The target is a sodium:proton antiporter from Lactiplantibacillus, possibly just one domain of it.

Target sequence: MGVNSMLSLGIRPGLIASHTIVINDALSYQIRLSKLRLGPDVYRLDIRATTTLGRLTVSHAHYHNFATAQQAFNHQRHQLESH

Starting binder sequence: NKKEKALMKFLKLDAMFLEIIKNNKLKSKKMKKELLATIIKFYKKLFEEFKKEIKKTEEEDEDEDEEEEEVMEFFQGSLAELIKLILA

Computed backbone of the complex, before any changes:
């Protein structure tokens, strides 16, 4: 309860975190966590693939709690990083 | 014509890769990475083949850039869907 309240204080809209995972010469993934301007606590988690055919959004999700959004970011990062 | 032939080649490969992904349920992360790299390389080669056929036509005008962009967006959309399936 208290940790989530403290984490929701003053987060400005825009990119919060990103992490890039290089797969090979043809493919890398970028995981992005952003806060949107659409409401007081609206967060977006994106996965973008950078390929020789261009950059593509291949997954997205929305969250209404920063702690949940951050957990999802970390989970997705570990999923894409695991061997 | 040759442009249509290049696009038909793409459509056949897209359907083949979709079937491989749906039926085989890739069992290892290494196989997923290798398949994606292969798909991307094939799609890039086919797009370059399509670009060459555009330049060979005697219709060297502004419509070439529009057609190239539309086909690139089509290839990109198909690739994004294959990646979504592999990540799912």
């Amino acid at each position: 309860m208290g940790v989530n309240s403290m984490l929701s204080l003053g987060i400005r809209p825009g990119l919060i975190a990103s992490h890039t995972i290089v797969i090979n010469d043809a493919l890398s993934y970028q995981i992005r966590l952003s806060k949107l301007r659409l409401g007081p606590d609206v967060y977006r988690l994106d996965i973008r693939a950078t390929t020789t055919l261009g950059r593509l959004t291949v997954s997205h999700a929305h969250y209404h709690n920063f702690a949940t959004a951050q957990q999802a970011f970390n989970h997705q990062r570990h999923q894409l990083e695991s061997h | 014509n040759k442009k249509e032939k290049a696009l038909m080649k793409f459509l056949k490969l897209d359907a083949m890769f979709l079937e491989i992904i749906k039926n085989n349920k890739l069992k290892s992360k290494k196989m997923k990475k290798e398949l994606l790299a292969t798909i991307i390389k094939f799609y890039k080669k086919l797009f370059e083949e399509f670009k060459k056929e555009i330049k060979k036509t005697e219709e060297e005008d502004e419509d070439e850039d529009e057609e190239e962009e539309e086909v690139m967006e089509f290839f990109q959309g198909s690739l994004a869907e294959l990646i979504k399936l592999i990540l799912a």

All structures here are modelled, and every verdict on binding is a prediction drawn from them rather than a measurement.

## Candidate 1: position 33

Problem: What happens when the binder's Lys33, in helix 2, is mutated to Arg?

Solution: The mutation is predicted to be beneficial. The starting design has no reliable placement on the target, whereas Arg33 rests against the target's Ile23 and His83 and hydrogen-bonds to the His83 backbone. Both side chains are positive, so arginine's shape may matter more than its charge. This candidate becomes the incumbent, the design to beat.

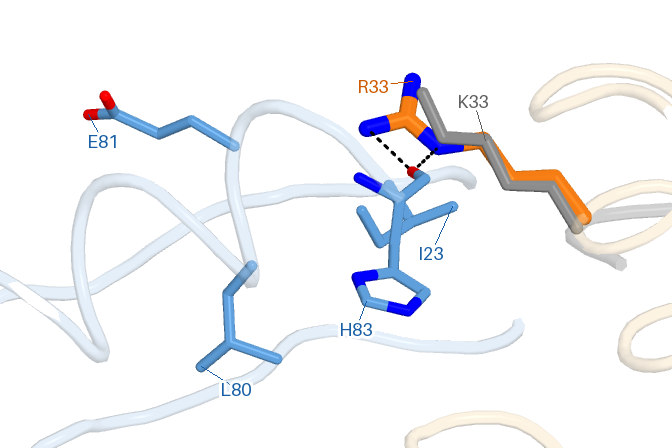
Lys33 to Arg, with the old side chain in gray, the new in orange, and target Ile23, Leu80, Glu81 and His83 in blue. Throughout, dashed lines are the polar contacts of just the one model drawn; a bond that most other predictions lack is treated as absent in the text.

## Candidate 2: positions 79, 80 and 86

Problem: How do Leu79 to Phe, Ala80 to Gly and Ile86 to Asp, all in helix 3, fare together?

Solution: They score far below the incumbent, and the model cannot place the binder reliably. In the incumbent, Leu79 meets the target's Thr51, Leu53 and Leu56, Ala80 meets Leu56, and Ile86 grazes His83. A bulky ring, a helix-loosening glycine or a new charge could each be responsible.

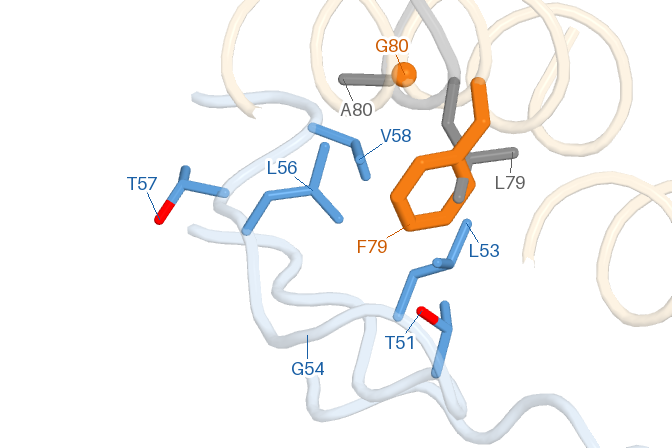
Leu79 to Phe and Ala80 to Gly, with target Thr51, Leu53, Leu56 and Val58.

## Candidate 3: position 37

Problem: What does Ala37 to Lys do in helix 2?

Solution: It is predicted to be very harmful. Ala37 only brushes the target's Asn24, yet with lysine no dependable binding position emerges. A long, charged side chain probably does not fit this spot.

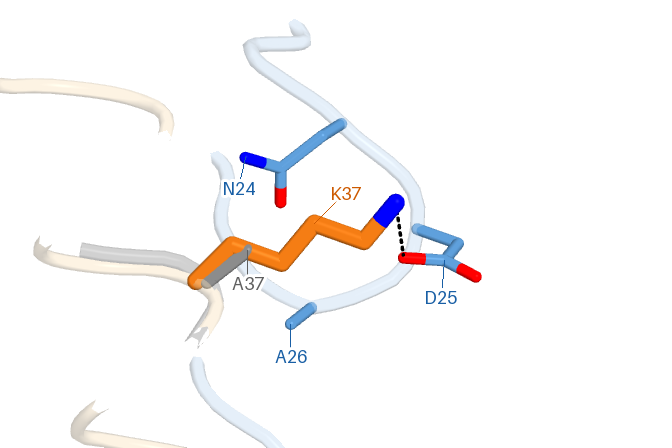
Ala37 to Lys, with target Asn24, Asp25 and Ala26.

## Candidate 4: positions 29, 76 and 80

Problem: What follows from Lys29 to Asn in helix 2, with Gln76 to Phe and Ala80 to Val in helix 3?

Solution: The candidate is far inferior by the score, and its docking is uncertain. The incumbent's Lys29 lies against target Ser82 and His83. Its Gln76 hydrogen-bonds to the target's Leu53 backbone and touches Leu53 and Leu56, while Ala80 also touches Leu56. Phenylalanine's side chain cannot make that bond and valine may crowd Leu56, but neither effect is isolated.

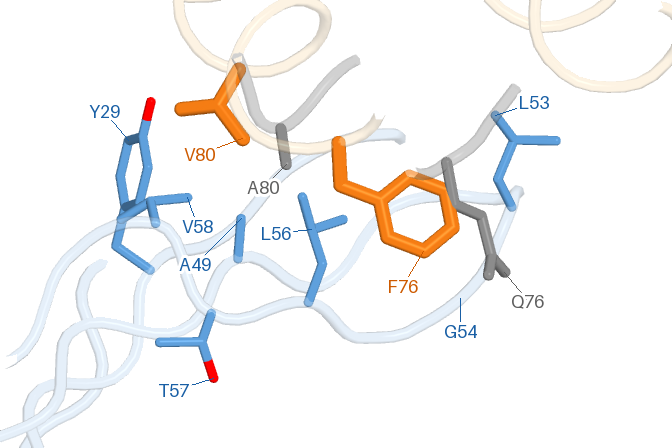
Gln76 to Phe and Ala80 to Val, with target Tyr29, Leu53, Leu56 and Val58.

## Candidate 5: position 37

Problem: How does Ala37 to Thr compare with the incumbent?

Solution: The modelled interaction gets stronger. Thr37 turns a glancing contact with target Asn24 into a hydrogen bond, suggesting that a compact polar group suits the place where lysine does not. The backbone of binder Leu87 also bonds to target His83, although Ile40 loses its packing on target Ala26 and Gln76 its packing on Leu53. Thr37 is carried forward.

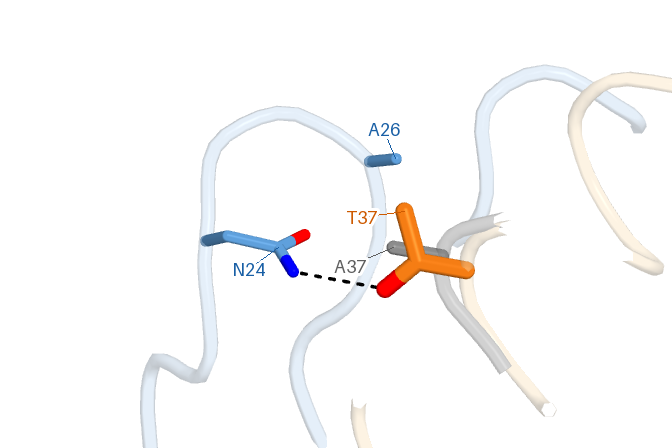
Ala37 to Thr, with target Asn24 and Ala26.

## Candidate 6: positions 1 and 44

Problem: What is the effect of Asn1 to Met at the binder's tip, plus Lys44 to Asn in helix 2?

Solution: The pair is predicted to be deleterious. Position 1 has no lasting target contact either way. Lys44 skims target Thr52 and Leu53, while Asn44 packs and hydrogen-bonds with Thr52. Binder Gln76 regains its packing on Leu53 and Phe47 loses its own. These contacts give no clear cause, but they show that a new hydrogen bond guarantees nothing.

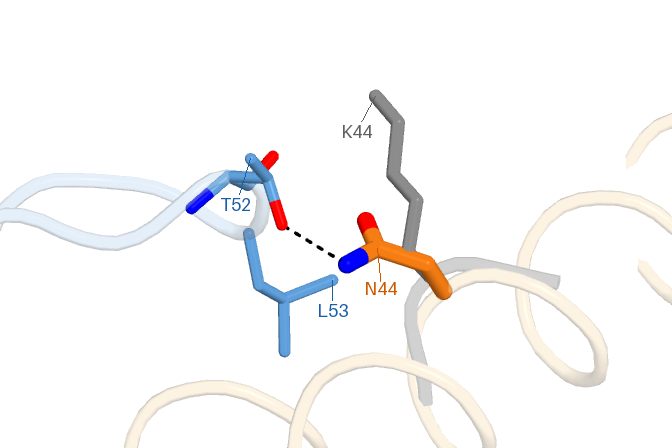
Lys44 to Asn, with target Thr52 and Leu53.

## Candidate 7: position 43

Problem: How does Tyr43 to Glu, in helix 2, fare?

Solution: It scores below the incumbent. Tyr43 packs against the target's Leu53, which Glu43 hardly reaches, and a charged carboxylate is probably a poor substitute for a ring beside leucine. Binder Lys44 settles onto target Thr52 and Leu53, but the bond from Leu87 to target His83 disappears.

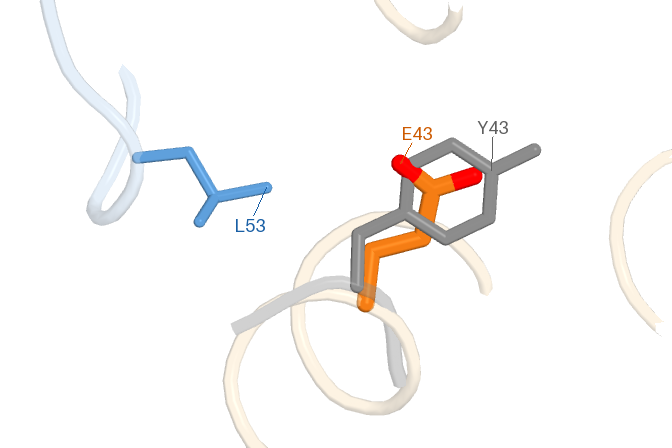
Tyr43 to Glu, with target Leu53.

## Candidate 8: positions 29, 36 and 44

Problem: What do Lys29 to Gln, Leu36 to Ala and Lys44 to Asn do together in helix 2?

Solution: The result is far superior by the score, and all three mutations enter the incumbent. Lys29 bonds to the target's Glu81 backbone and touches Ser82 and His83; Gln29 bonds to the Gln79 backbone instead and keeps Ser82. Leu36 packs against target Leu27, whereas Ala36 only grazes Leu27 and Tyr29. Asn44, like the lysine, skims target Thr52 and Leu53.

Binder Arg33 moves its hydrogen bond from the target's His83 backbone to that of Leu80. Binder Leu87 loses its bond to His83, and Phe47 leaves Leu53. The smaller residue 36 may let helix 2 sit differently, but no single mutation can be credited.

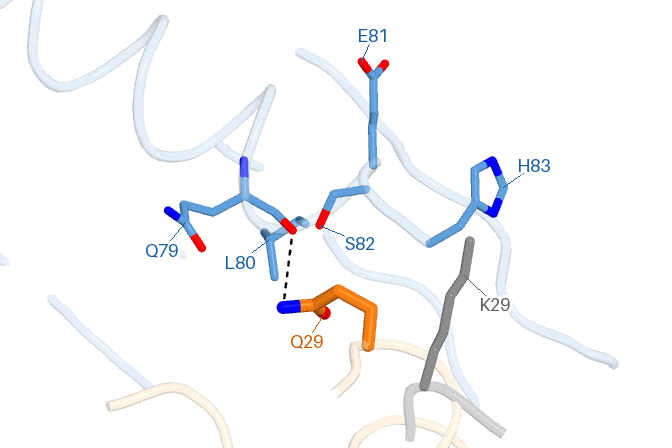
Lys29 to Gln, with target Gln79, Leu80, Glu81, Ser82 and His83.

## Candidate 9: position 33

Problem: What happens when Arg33 is mutated to Asp?

Solution: The charge reversal is predicted to be neutral, and Arg33 stays. Asp33 still touches target Ile23 but lacks the bond to Leu80. Binder Gln29 trades target Gln79 and Ser82 for Leu80, and Phe47 replaces Tyr43 against Leu53. In this background, neither the positive charge nor its hydrogen bond seems essential.

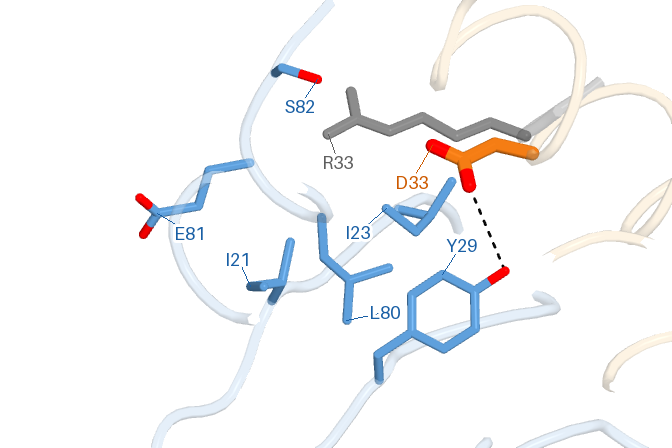
Arg33 to Asp, with target Ile21, Ile23, Tyr29 and Leu80.

## Candidate 10: positions 1 and 41

Problem: How does Asn1 to Met fare alongside Lys41 to Arg in helix 2?

Solution: The pair scores level with the incumbent and is not kept. Neither original residue holds a steady target contact, nor does Met1. Arg41 forms a salt bridge with target Asp25 and binder Phe47 returns to Leu53, with no net predicted gain.

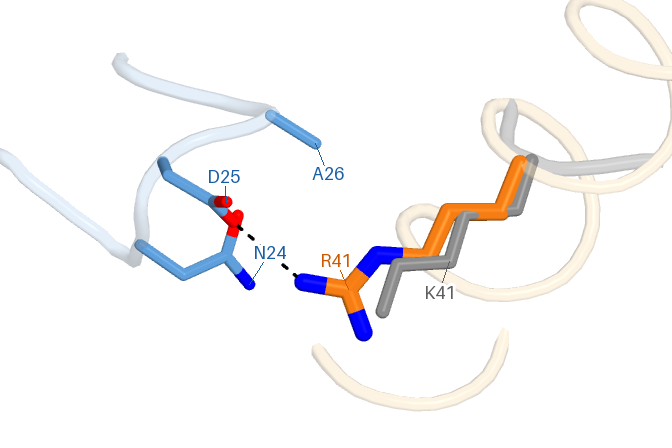
Lys41 to Arg, with target Asn24, Asp25 and Ala26.

## Candidate 11: position 41

Problem: What does Lys41 to Arg do alone?

Solution: It is predicted to be harmless but no help, so Lys41 remains. The salt bridge to target Asp25 forms again, perhaps earning little because both charges must give up contact with water. Comparison with candidate 10 suggests that Met1 matters little too.

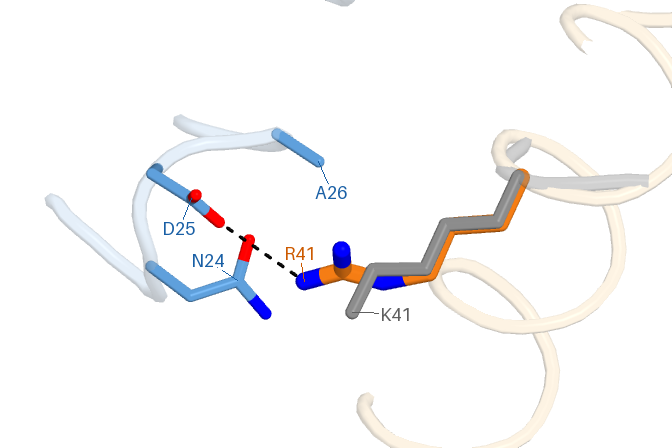
Lys41 to Arg on its own, with target Asn24, Asp25 and Ala26.

## Candidate 12: positions 43 and 72

Problem: What comes of Tyr43 to Trp in helix 2 with Met72 to Phe in helix 3?

Solution: The modelled interaction gets much weaker. Both positions pack against target Leu53 before and after, while binder Gln29 loses its bond to the target's Gln79 backbone. Two larger rings around one leucine may shift the binder, though their separate effects are unknown.

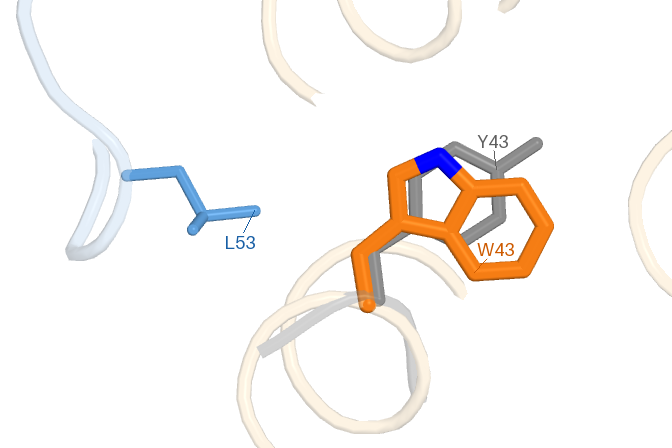
Tyr43 to Trp, with target Leu53.

## Candidate 13: position 29

Problem: How does the binder respond to Gln29 to Tyr?

Solution: The mutation is predicted to be strongly deleterious. Gln29 bonds to the target's Gln79 backbone and touches Ser82. The tyrosine also bonds to Gln79, though no longer to its backbone, and packs against both residues. The contacts alone do not explain so large a drop; a rigid ring may fit less well than a slender amide.

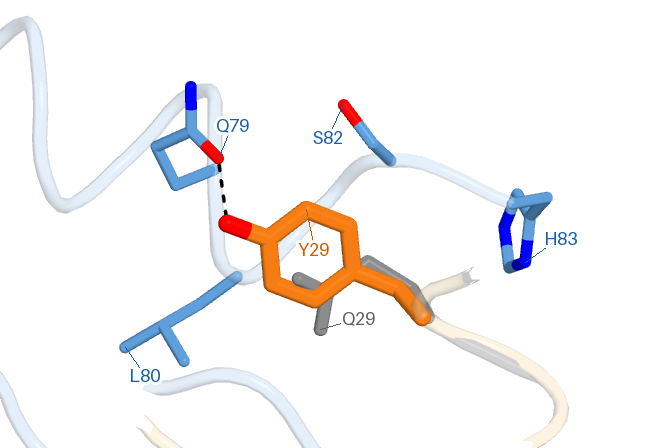
Gln29 to Tyr, with target Gln79, Leu80, Ser82 and His83.

## Candidate 14: positions 60 and 75

Problem: What is the effect of Glu60 to Asp in a binder loop, with Phe75 to Ala in helix 3?

Solution: The pair is predicted to be helpful, and both mutations are carried forward. Neither position contacts the target consistently, before or after. Binder Phe47 gains packing on target Leu53, while Leu79 loses Thr51. Any benefit is presumably indirect, perhaps through how the helices settle together, and cannot be assigned to either mutation.

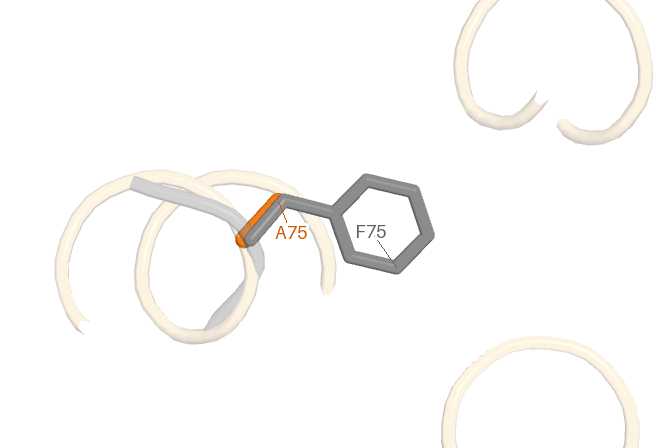
Phe75 to Ala, with no target residue near enough to draw.

## Candidate 15: positions 28, 43 and 79

Problem: How do Ser28 to His in a loop, Tyr43 to Phe in helix 2 and Leu79 to Phe in helix 3 fare?

Solution: They score far below the incumbent, with no trustworthy placement on the target. In the incumbent, Ser28 brushes target His83, Tyr43 meets Leu53, and Leu79 meets Leu53 and Leu56. Phe79 also appears in candidate 2, so crowding there is a plausible but unproven cause.

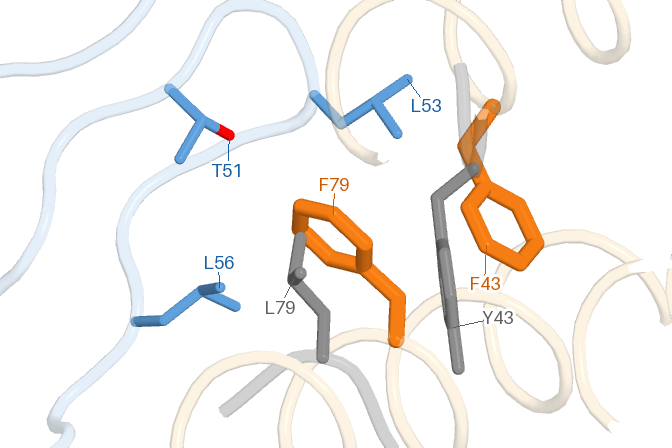
Leu79 to Phe and Tyr43 to Phe, with target Thr51, Leu53 and Leu56.

## Candidate 16: position 33

Problem: What does Arg33 to Tyr do?

Solution: It is inferior by the score. Like arginine, Tyr33 touches target Ile23 and bonds to the Leu80 backbone, and it adds packing on the target's Tyr29. The contacts do not account for the decline, though tolerance of aspartate points to ring bulk rather than lost positive charge.

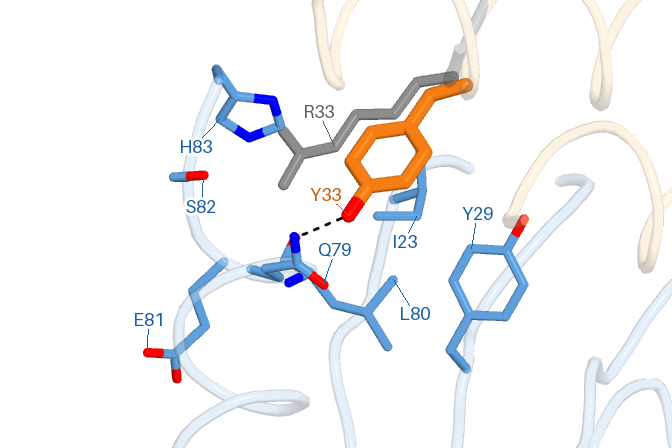
Arg33 to Tyr, with target Ile23, Tyr29, Leu80 and His83.

## What the predictions favor

Candidate 14 is the best design overall, scoring far above the start with a confidently modelled interface. It carries Lys29 to Gln, Lys33 to Arg, Leu36 to Ala, Ala37 to Thr, Lys44 to Asn, Glu60 to Asp and Phe75 to Ala.

Final binder sequence: NKKEKALMKFLKLDAMFLEIIKNNKLKSQKMKRELATTIIKFYNKLFEEFKKEIKKTEEDDEDEDEEEEEVMEFAQGSLAELIKLILA

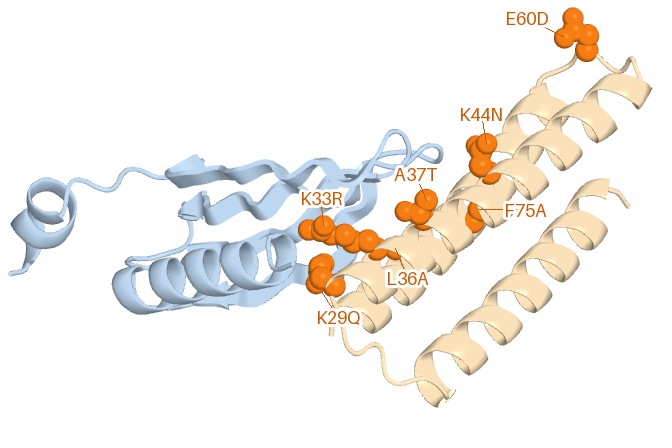
The final complex, with the target in pale blue, the binder in pale orange and side chains that differ from the start as orange spheres.

The predictions favor nonpolar packing around the target's Leu53 and Leu56. Binder Tyr43, Phe47, Met72 and Leu79 surround Leu53, and Gln76 offers an amide to its backbone. Gln76, Leu79 and the small Ala80 cover Leu56. Further packing, not probed by mutation, comes from Ile40 on target Leu27 and Thr51, Ile83 on target Tyr29 and Val58, Lys84 on Val58, and Leu87 on Tyr29.

Along helix 2, the models prefer polar side chains without rings: Gln29 beside target Ser82, Arg33 against Ile23 and the Leu80 backbone (aspartate scores similarly), and compact Thr37 bonding to Asn24.

They disfavor tyrosine at binder positions 29 and 33, lysine at 37 and glutamate at 43. Larger rings at 43, 72, 76 and 79, and replacements for Ala80, are suspect, although tested only in combinations. An added salt bridge to target Asp25 brings no predicted benefit, and extra contacts alone do not reliably make a design score better.